# Mutations at the interface between a nanobody and a Bacteroidales pyrophosphokinase

A surface that mixes charged and nonpolar side chains asks a binder to cover hydrophobic groups without stranding polar ones away from water. This site on 2-amino-4-hydroxy-6-hydroxymethyldihydropteridine pyrophosphokinase from Bacteroidales posed that problem, with phenylalanine and leucine lying among acidic and basic residues on helices and adjoining loops.

Target sequence: MSGRNKFTDMPQPNILIIGMGSNHNAAANLEMARQELKKRYPQTVFSNVRDTEPVGFKRNTALFTNQLALLKTEDDIPAVRSFLKSLEQLAQRTAADKANEIVRLDLDILQANETIIKKEELQRSYYQDALSELPRF

Starting nanobody (VHH) sequence: QVQLVESGGGLVQPGGSLRLSCVDSRSPVSDSLGNWYRQAPGKERELVAALTFSEFLVYADSVKGRFTISRDNAKNTVYLQMRDLKPEDTAVYYCNLYSIRSTKAAPWGQGTQVTVSS

Folding the sequences together gives this model.
């Protein structure tokens, strides 16, 4: 007889890897994002930041500052995505930013639990290095 | 079930003022990131003002100096004070609250219409 587990079906927390990036006002934008993520998700852990060359940009050579966040939460994925979107809006994105290849704040779910959502991005060397700094499950 | 309610909209002449209110009976606004958005017909919803968990104030460039977001913890209300209103401020205004304690995405309210017309 399987013991105690068949009598409790507790919700499992979602474990998310969030890619954080900026090539404009990056120190301030990433600090705001870290503060708000930590307030909303107190168990969040961050990697060190890394400056890198842009990937796929043709009009802007400014360095990116990249960082990973590890989130644990009972929020469903849509709730997390909605909150990340609200934080990106706080960085005051403008309509001209895309044409000028300005990324004030980019917050992406790269992995949710065992599911890799953004494989090409997650495989970049700076994210792989940042992953080695995060706790294991 | 969701009790987020925007109010305070109306018809006003250019140069006028309105104060919008946002209440959510489920959680204290002191524990919330408060956002005001607006959407004009045929346009995307845009951020107007935000008061963050860390108490930063953010305003869209188009409303800086004219709009003020604030929180009244005793009344559990987030306000948007709008002054020197212009025809381009005409839109439906939506409040969105992200509670520190919520396990679900904050649903949108019905919004409140602001119409600036002579």
């Amino acid at each position: 007889m399987s013991g105690r587990n068949k009598f409790t079906d507790m919700p499992q927390p979602n474990i998310l890897i969030i890619g954080m990036g900026s090539n404009h006002n990056a120190a301030a934008n990433l600090e705001m994002a870290r503060q708000e993520l930590k307030k909303r998700y107190p168990q969040t852990v961050f990697s060190n930041v890394r400056d890198t060359e842009p990937v796929g940009f043709k009009r802007n050579t400014a360095l990116f500052t990249n960082q990973l966040a590890l989130l644990k939460t009972e929020d469903d994925i849509p709730a997390v995505r909605s909150f990340l979107k609200s934080l990106e809006q706080l960085a005051q994105r403008t309509a001209a930013d895309k044409a000028n290849e300005i990324v004030r704040l980019d917050l992406d779910i790269l992995q949710a639990n065992e599911t890799i959502i953004k494989k090409e991005e997650l495989q970049r060397s700076y994210y792989q290095d940042a992953l080695s700094e995060l706790p294991r499950f | 079930q969701v009790q987020l309610v925007e109010s305070g909209g109306g018809l006003v002449q250019p140069g006028g003022s309105l104060r919008l209110s946002c209440v959510d009976s489920r959680s204290p606004v002191s524990d919330s990131l408060g956002n005001w958005y607006r959407q004009a017909p045929g346009k995307e919803r845009e951020l107007v003002a935000a008061l963050t968990f860390s108490e930063f104030l953010v305003y869209a460039d188009s409303v800086k100096g004219r709009f003020t977001i604030s929180r009244d913890n005793a009344k559990n209300t987030v306000y948007l004070q709008m002054r020197d209103l212009k025809p381009e401020d005409t839109a439906v205004y939506y409040c969105n609250l992200y509670s520190i304690r919520s396990t679900k995405a904050a649903p949108w309210g019905q919004g409140t219409q602001v119409t600036v017309s002579s």

All structures and effects on binding were computed, and none was tested by experiment. Residues are numbered sequentially along each chain, without an antibody numbering scheme.

In the starting model, the binder's CDR2 loop hydrogen-bonded to target Glu36 and Gln92, and its CDR3 loop to target Arg40 and Ser82. Nonpolar binder side chains covered target Phe83 and Leu90. Each design was made from, and compared with, the best one so far, called the baseline.

1. The first design changed Thr103 to Ser in CDR3, where the threonine had only grazed target Arg40, Glu74, Asp75 and Asp76. The modelled interaction got weaker. No reliable binding pose emerged, and such faint original contacts did not explain the cost of removing a methyl group.

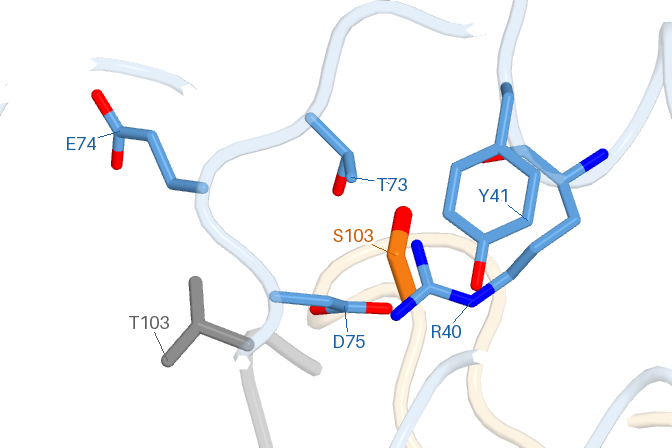
Thr103 to Ser, overlaid on the baseline pose, with the old side chain gray, the new one orange and target residues, including Arg40, Glu74 and Asp75, blue. These views use one predicted model apiece and draw its polar contacts as dashes; the text follows the consensus of the predictions, so the two can differ.

2. Thr52 to Val, Tyr98 to Ser and Ser99 to Tyr were made together. Thr52 had hydrogen-bonded to target Glu36, and the Ser99 backbone to target Arg40, while Tyr98 had bonded to target Ser82 and lain against Phe83 and Ser86. This design was expected to be a weaker binder. Its placement was uncertain, but losing either the threonine hydroxyl or the ring at 98 could have contributed.

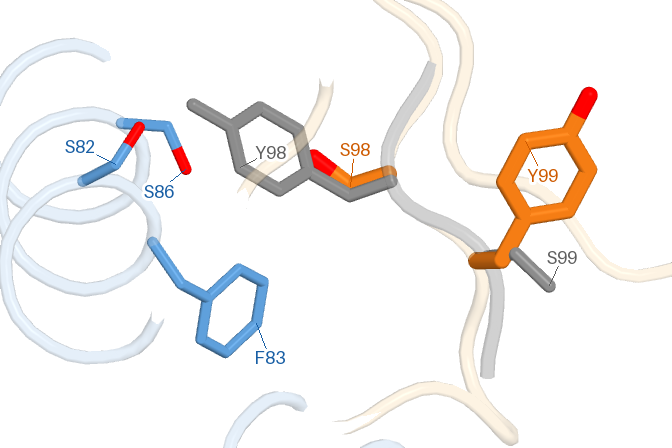
Tyr98 to Ser and Ser99 to Tyr, overlaid on the baseline pose by target Ser82, Phe83 and Ser86.

3. In CDR2, Ser54 to Gln accompanied Tyr59 to Phe. Ser54 had held target Glu36 through both side chain and backbone, whereas Tyr59 had bonded to target Gln92 through its backbone. The predicted interaction weakened, leaving no dependable pose. Glutamine may have been too long to replace the serine's bond, although neither mutation was tried alone.

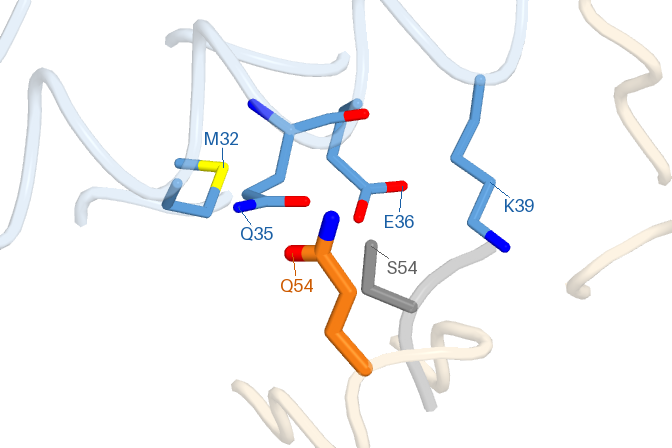
Ser54 to Gln, overlaid on the baseline pose near target Gln35, Glu36 and Lys39.

4. This design combined Glu55 to Gly, Tyr98 to Pro and Ala105 to Glu. Glu55 had made no lasting contact, Tyr98 had covered target Ser82, Phe83 and Ser86, and Ala105 had rested on target Ala79. Weaker binding was predicted, and the complex could not be modelled with confidence. Proline, which constrains the backbone and lacks an amide hydrogen, may have distorted CDR3.

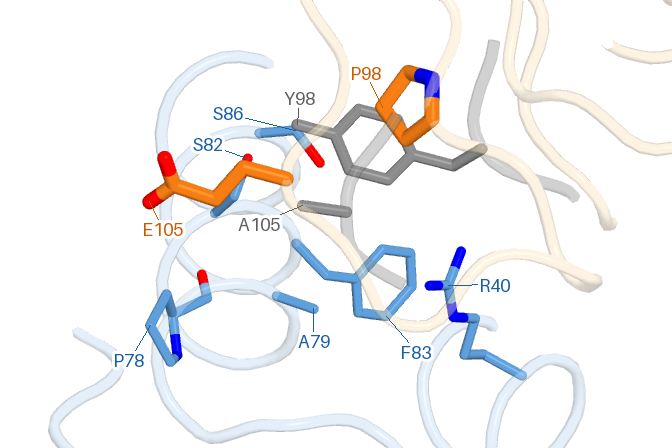
Tyr98 to Pro and Ala105 to Glu, with target Ala79, Ser82, Phe83 and Ser86.

5. Ser54 to Tyr, Tyr98 to Asn and Ser102 to Tyr replaced residues that had hydrogen-bonded to target Glu36, Ser82 and Arg40, respectively, the last through its backbone. The modelled interaction became weaker. With no trustworthy pose, crowding by the new rings and lost packing at 98 remained only possible causes.

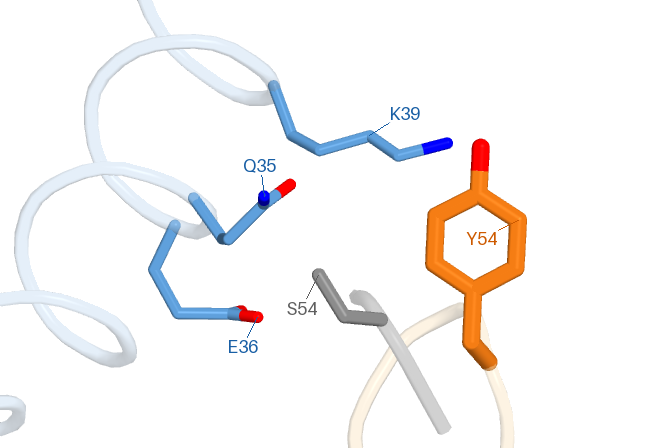
Ser54 to Tyr, overlaid on the baseline pose beside target Gln35, Glu36 and Lys39.

6. Phe53 to Leu and Tyr98 to Leu removed two aromatic rings that had both touched target Phe83. Phe53 had also met target Glu36, Lys39 and Arg40, and Tyr98 target Ser82 and Ser86. The modelled interaction got much stronger, and this design became the baseline. Leu53 kept the backbone bond to Glu36 and most of the packing, while Leu98 retained only Phe83. Binder Ala105 left target Ala79, but Ile100 settled against target Arg40, and Thr103 gained packing with target Asp75 and a backbone-to-backbone hydrogen bond with Asp76. The smaller side chains may have let CDR3 seat more closely, though neither could be credited separately.

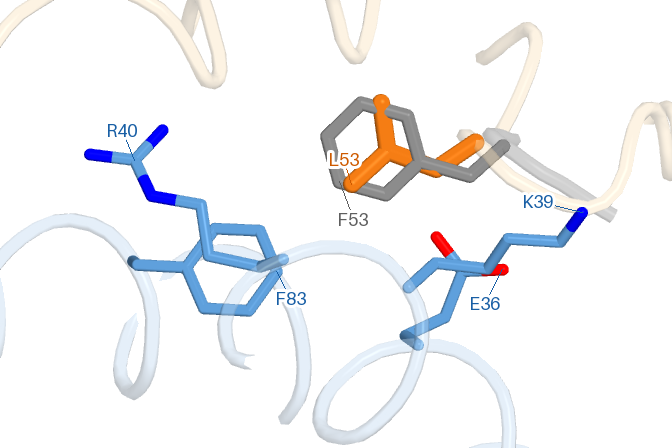
Phe53 to Leu among target Glu36, Lys39, Arg40 and Phe83.

7. Leu53 to Ile, Ser99 to Ala and Thr103 to Leu followed. Leu53 had lain against target Lys39, Arg40 and Phe83, Ser99 had by now only brushed Arg40, and Thr103 had engaged the target loop from Glu74 to Asp76. A much weaker binder was predicted, with no settled orientation. Moving the side-chain branch point at 53 or 103 may have spoiled the fit.

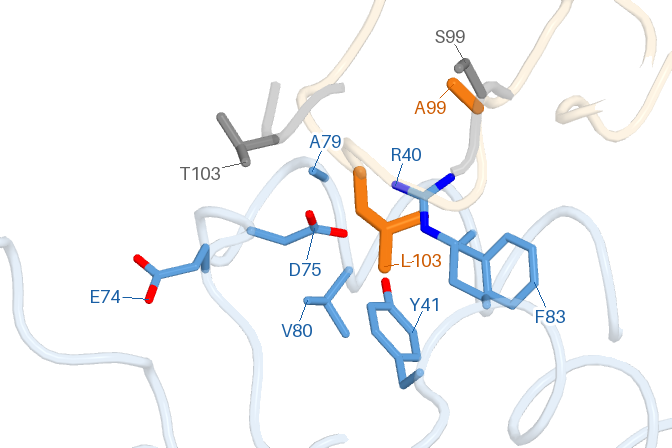
Thr103 to Leu and Ser99 to Ala, overlaid on the baseline pose near target Arg40, Glu74 and Asp75.

8. Leu33 to Phe in CDR1 was joined by Ser102 to Asn and Thr103 to Val. Leu33 had touched target Phe83, the Ser102 backbone target Arg40, and Thr103 the target's acidic loop. The computed interaction weakened greatly. Asn102 and Val103 preserved the earlier contacts, and Phe33 additionally reached target Ser86, Leu87 and Leu90, but a salt bridge between binder Lys104 and target Asp76 disappeared. The broader packing may thus have come at the expense of a more useful charge pair.

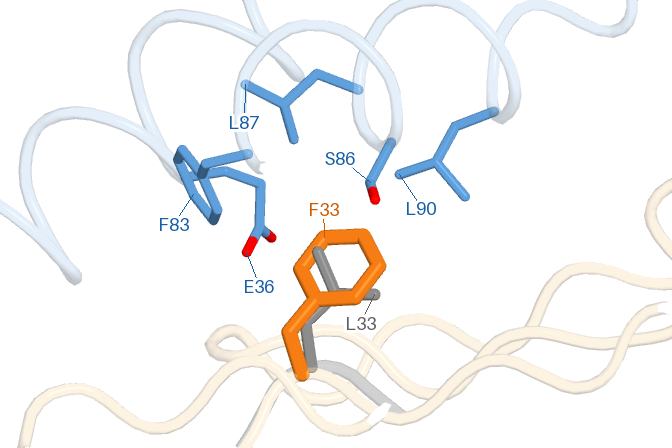
Leu33 to Phe beside target Phe83, Ser86, Leu87 and Leu90.

9. The next mutations were Phe56 to Glu, Tyr59 to Asp and Ser99 to Asn. Phe56 had leaned on target Gln35, the Tyr59 backbone had bonded to target Gln92, and Ser99 had skimmed target Arg40. This design was expected to bind far more weakly. It had no reliable pose, though added negative charge in CDR2 could have been repelled by target Glu36.

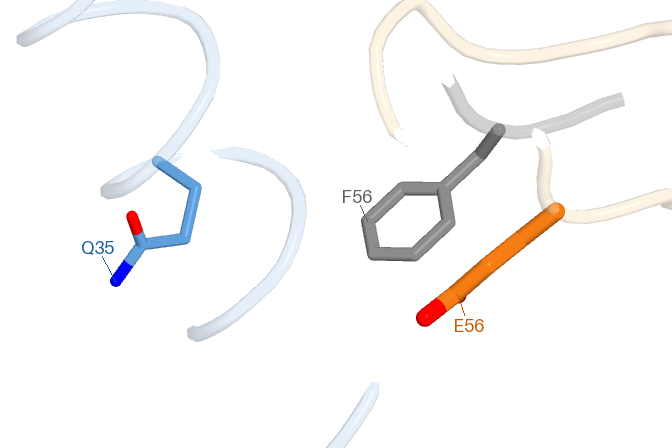
Phe56 to Glu next to target Gln35.

10. Leu53 to Ile was combined with Val58 to Ile and Asn96 to Ser. Leu53 had contacted target Glu36, Lys39, Arg40 and Phe83, Val58 had covered target Leu90 and Gln92, and Asn96 had scarcely reached target Ser86. The modelled interaction got much weaker, and its geometry was uncertain. Both designs containing Ile53 had now lost ground, suggesting a preference for leucine without isolating it.

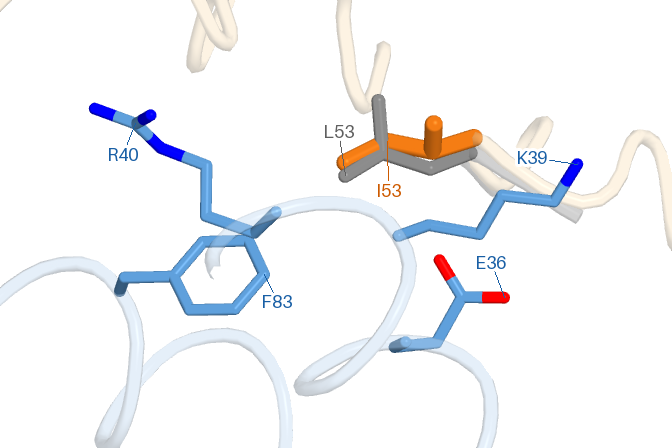
Leu53 to Ile among target Glu36, Lys39, Arg40 and Phe83.

11. Leu98 to His was made alone, at a position where leucine had touched only target Phe83. The result was expected to be a stronger binder and became the baseline. His98 lay against target Ser82, Phe83 and Ser86. Elsewhere, binder framework residue Tyr37 gained contact with target Gln89, while binder Phe56 drew back from target Gln35. The compact, polar ring probably suited a phenylalanine flanked by serines, recovering tyrosine's coverage with less bulk.

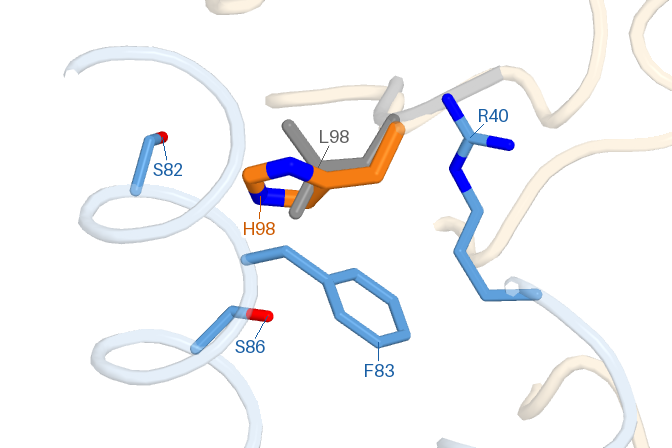
Leu98 to His, with target Arg40, Ser82, Phe83 and Ser86.

12. Ser54 to Thr and Phe56 to Arg came with the reversion His98 to Leu. Ser54 had bonded to target Glu36, Phe56 had grazed target Gln35, and His98 had spanned target Ser82, Phe83 and Ser86. Predicted binding was far weaker, and no convincing complex formed. Undoing the histidine gain probably contributed, but need not have been the whole cause.

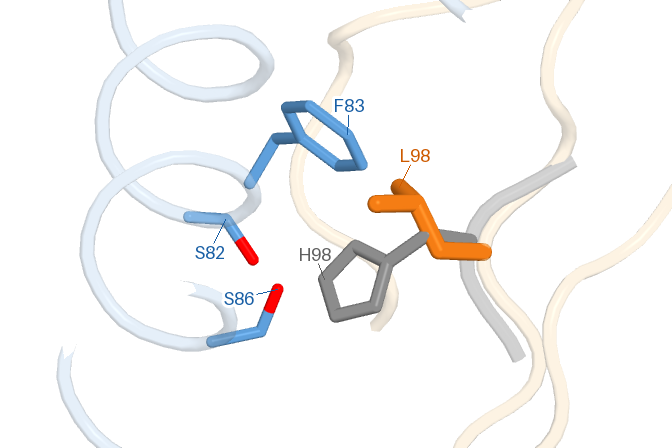
His98 to Leu, overlaid on the baseline pose against target Ser82, Phe83 and Ser86.

13. Phe56 to Arg was then made by itself, replacing a ring in marginal contact with target Gln35. The modelled interaction became much weaker, and the binder could not be placed reliably. So slight an original contact did not account for so large a loss.

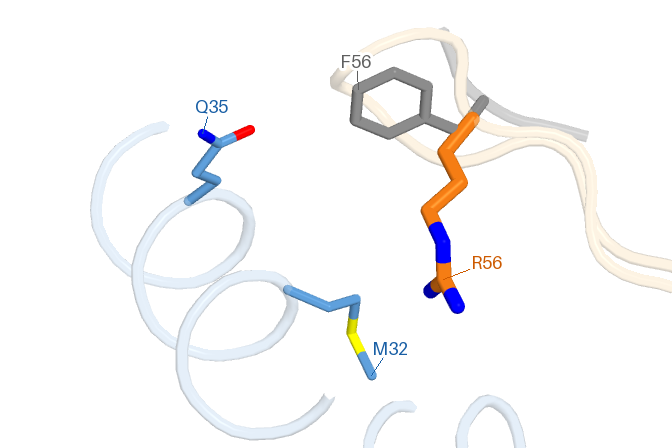
Phe56 to Arg near target Met32 and Gln35.

14. Ser54 to Thr, also made alone, added a methyl group to a residue whose side chain and backbone had both bonded to target Glu36. Expected binding was essentially unchanged, and the baseline kept its serine. Thr54 preserved both bonds and added packing against target Gln35, Glu36 and Lys39. The retained hydroxyl probably explained the tolerance, while the extra contact brought no evident benefit.

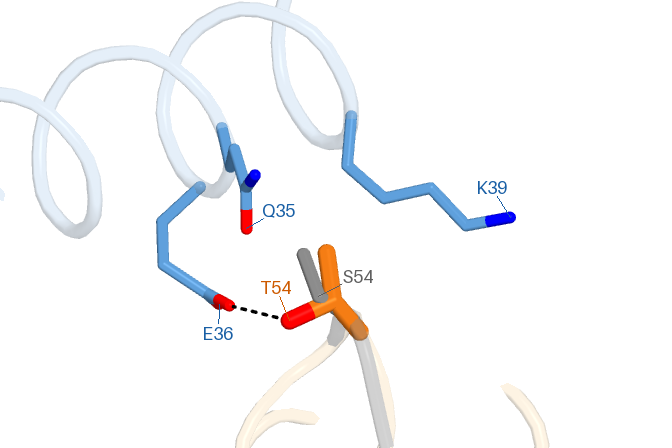
Ser54 to Thr beside target Gln35, Glu36 and Lys39.

15. This design carried Thr52 to Ser, Thr103 to Asp and Ala105 to Leu. Thr52 had bonded to target Glu36, Thr103 had lain along target Glu74, Asp75 and Asp76, and Ala105 had lightly touched target Asp76, Pro78, Ala79 and Ser82. It was expected to be a much weaker binder. No pose was secure, but placing aspartate beside an acidic loop was a plausible source of repulsion.

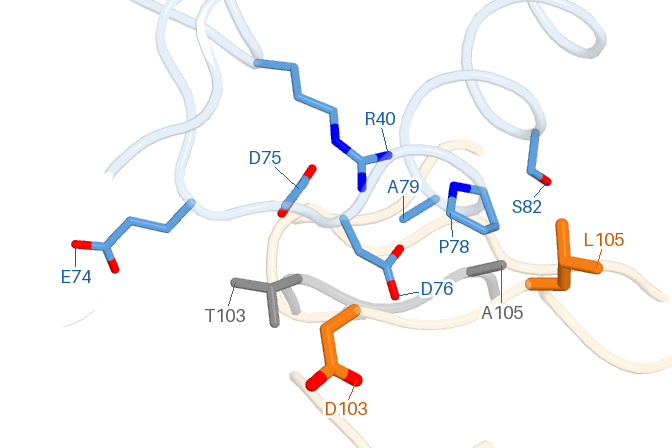
Thr103 to Asp and Ala105 to Leu, with target Glu74, Asp75, Asp76 and Pro78.

16. Ser54 to Thr, Phe56 to Arg and Ala105 to Glu were brought together. Ser54 had bonded to target Glu36, while Phe56 had only brushed target Gln35, and Ala105 the target surface around Pro78. The modelled interaction got stronger, and all three mutations entered the baseline. Thr54 kept the Glu36 bonds and added packing as before. Arg56 lay against target Met32, hydrogen-bonded to Gln35 and formed a salt bridge with Glu36. Glu105 rested on target Pro78 and Ser82, and binder Tyr37 gained a hydrogen bond to target Gln89. Since Arg56 alone had been strongly unfavorable and Thr54 neutral, the arginine apparently needed support from one or both accompanying mutations to make these contacts. The share owed to Glu105 was not isolated.

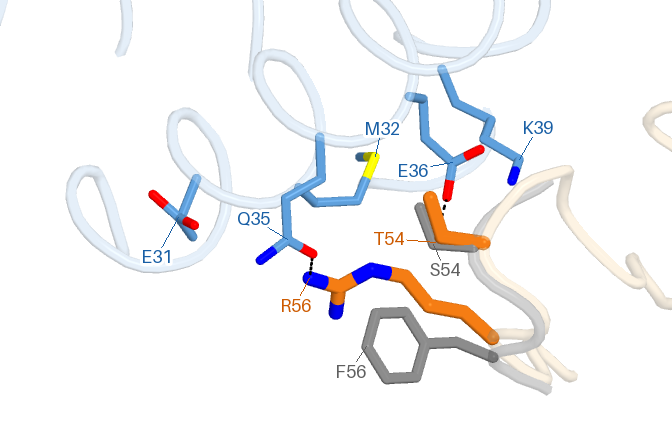
Ser54 to Thr and Phe56 to Arg, with target Met32, Gln35, Glu36 and Lys39.

17. Thr52 to Trp replaced a small residue that had hydrogen-bonded to target Glu36 and nestled against it and Leu90. Much weaker binding was predicted. Trp52 still touched both but lost the hydrogen bond. Binder Thr54 also lost its backbone bond to Glu36 and its contact with target Gln35, and binder Ser99 its backbone bond to target Arg40. The bulky indole probably displaced the loops, and a new bond from binder His98 to target Ser86 did not compensate.

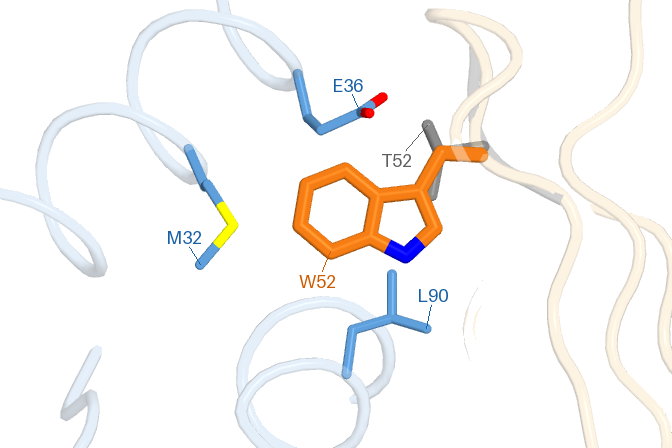
Thr52 to Trp among target Met32, Glu36 and Leu90.

The best design overall was design 16, which had a confidently modelled interface and was expected to be a much stronger binder than the starting nanobody. It carried Phe53 to Leu, Ser54 to Thr, Phe56 to Arg, Tyr98 to His and Ala105 to Glu.

Final sequence: QVQLVESGGGLVQPGGSLRLSCVDSRSPVSDSLGNWYRQAPGKERELVAALTLTERLVYADSVKGRFTISRDNAKNTVYLQMRDLKPEDTAVYYCNLHSIRSTKEAPWGQGTQVTVSS

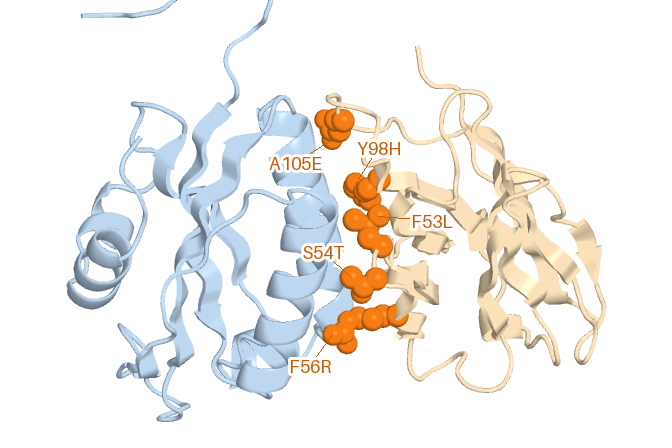
The final complex, with the target pale blue, the binder pale orange and side chains that differ from the start as orange spheres.

The predictions favored a binder whose CDR2 surrounded target Glu36 with small hydroxyl-bearing residues: threonine at 52, and serine or threonine at 54. Arginine at 56 added a complementary charge, but appeared in an improved design only alongside Thr54 and Glu105. Around target Phe83, they favored moderately sized side chains, with leucine at binder position 53 and histidine at 98. Binder Tyr37, Leu47, Val58 and Tyr59 covered the neighboring target patch of Gln89, Leu90 and Gln92.

In the favored CDR3, the backbones of Ser99 and Ser102 held target Arg40, with Ile100 packed against it. Thr103 paired with the backbone of the target's acidic loop, Lys104 supplied a positive charge to target Asp76, and Glu105 lay over target Pro78 and Ser82.

Single mutations argued against tryptophan at binder position 52, unaccompanied arginine at 56 and, in the starting design, serine at 103. Combined mutations argued less directly against large residues at 33 or 54, isoleucine at 53, and acidic residues at 56, 59 or 103. Overall, the models favored packing that left the polar contacts to target Glu36, Arg40 and Asp76 intact.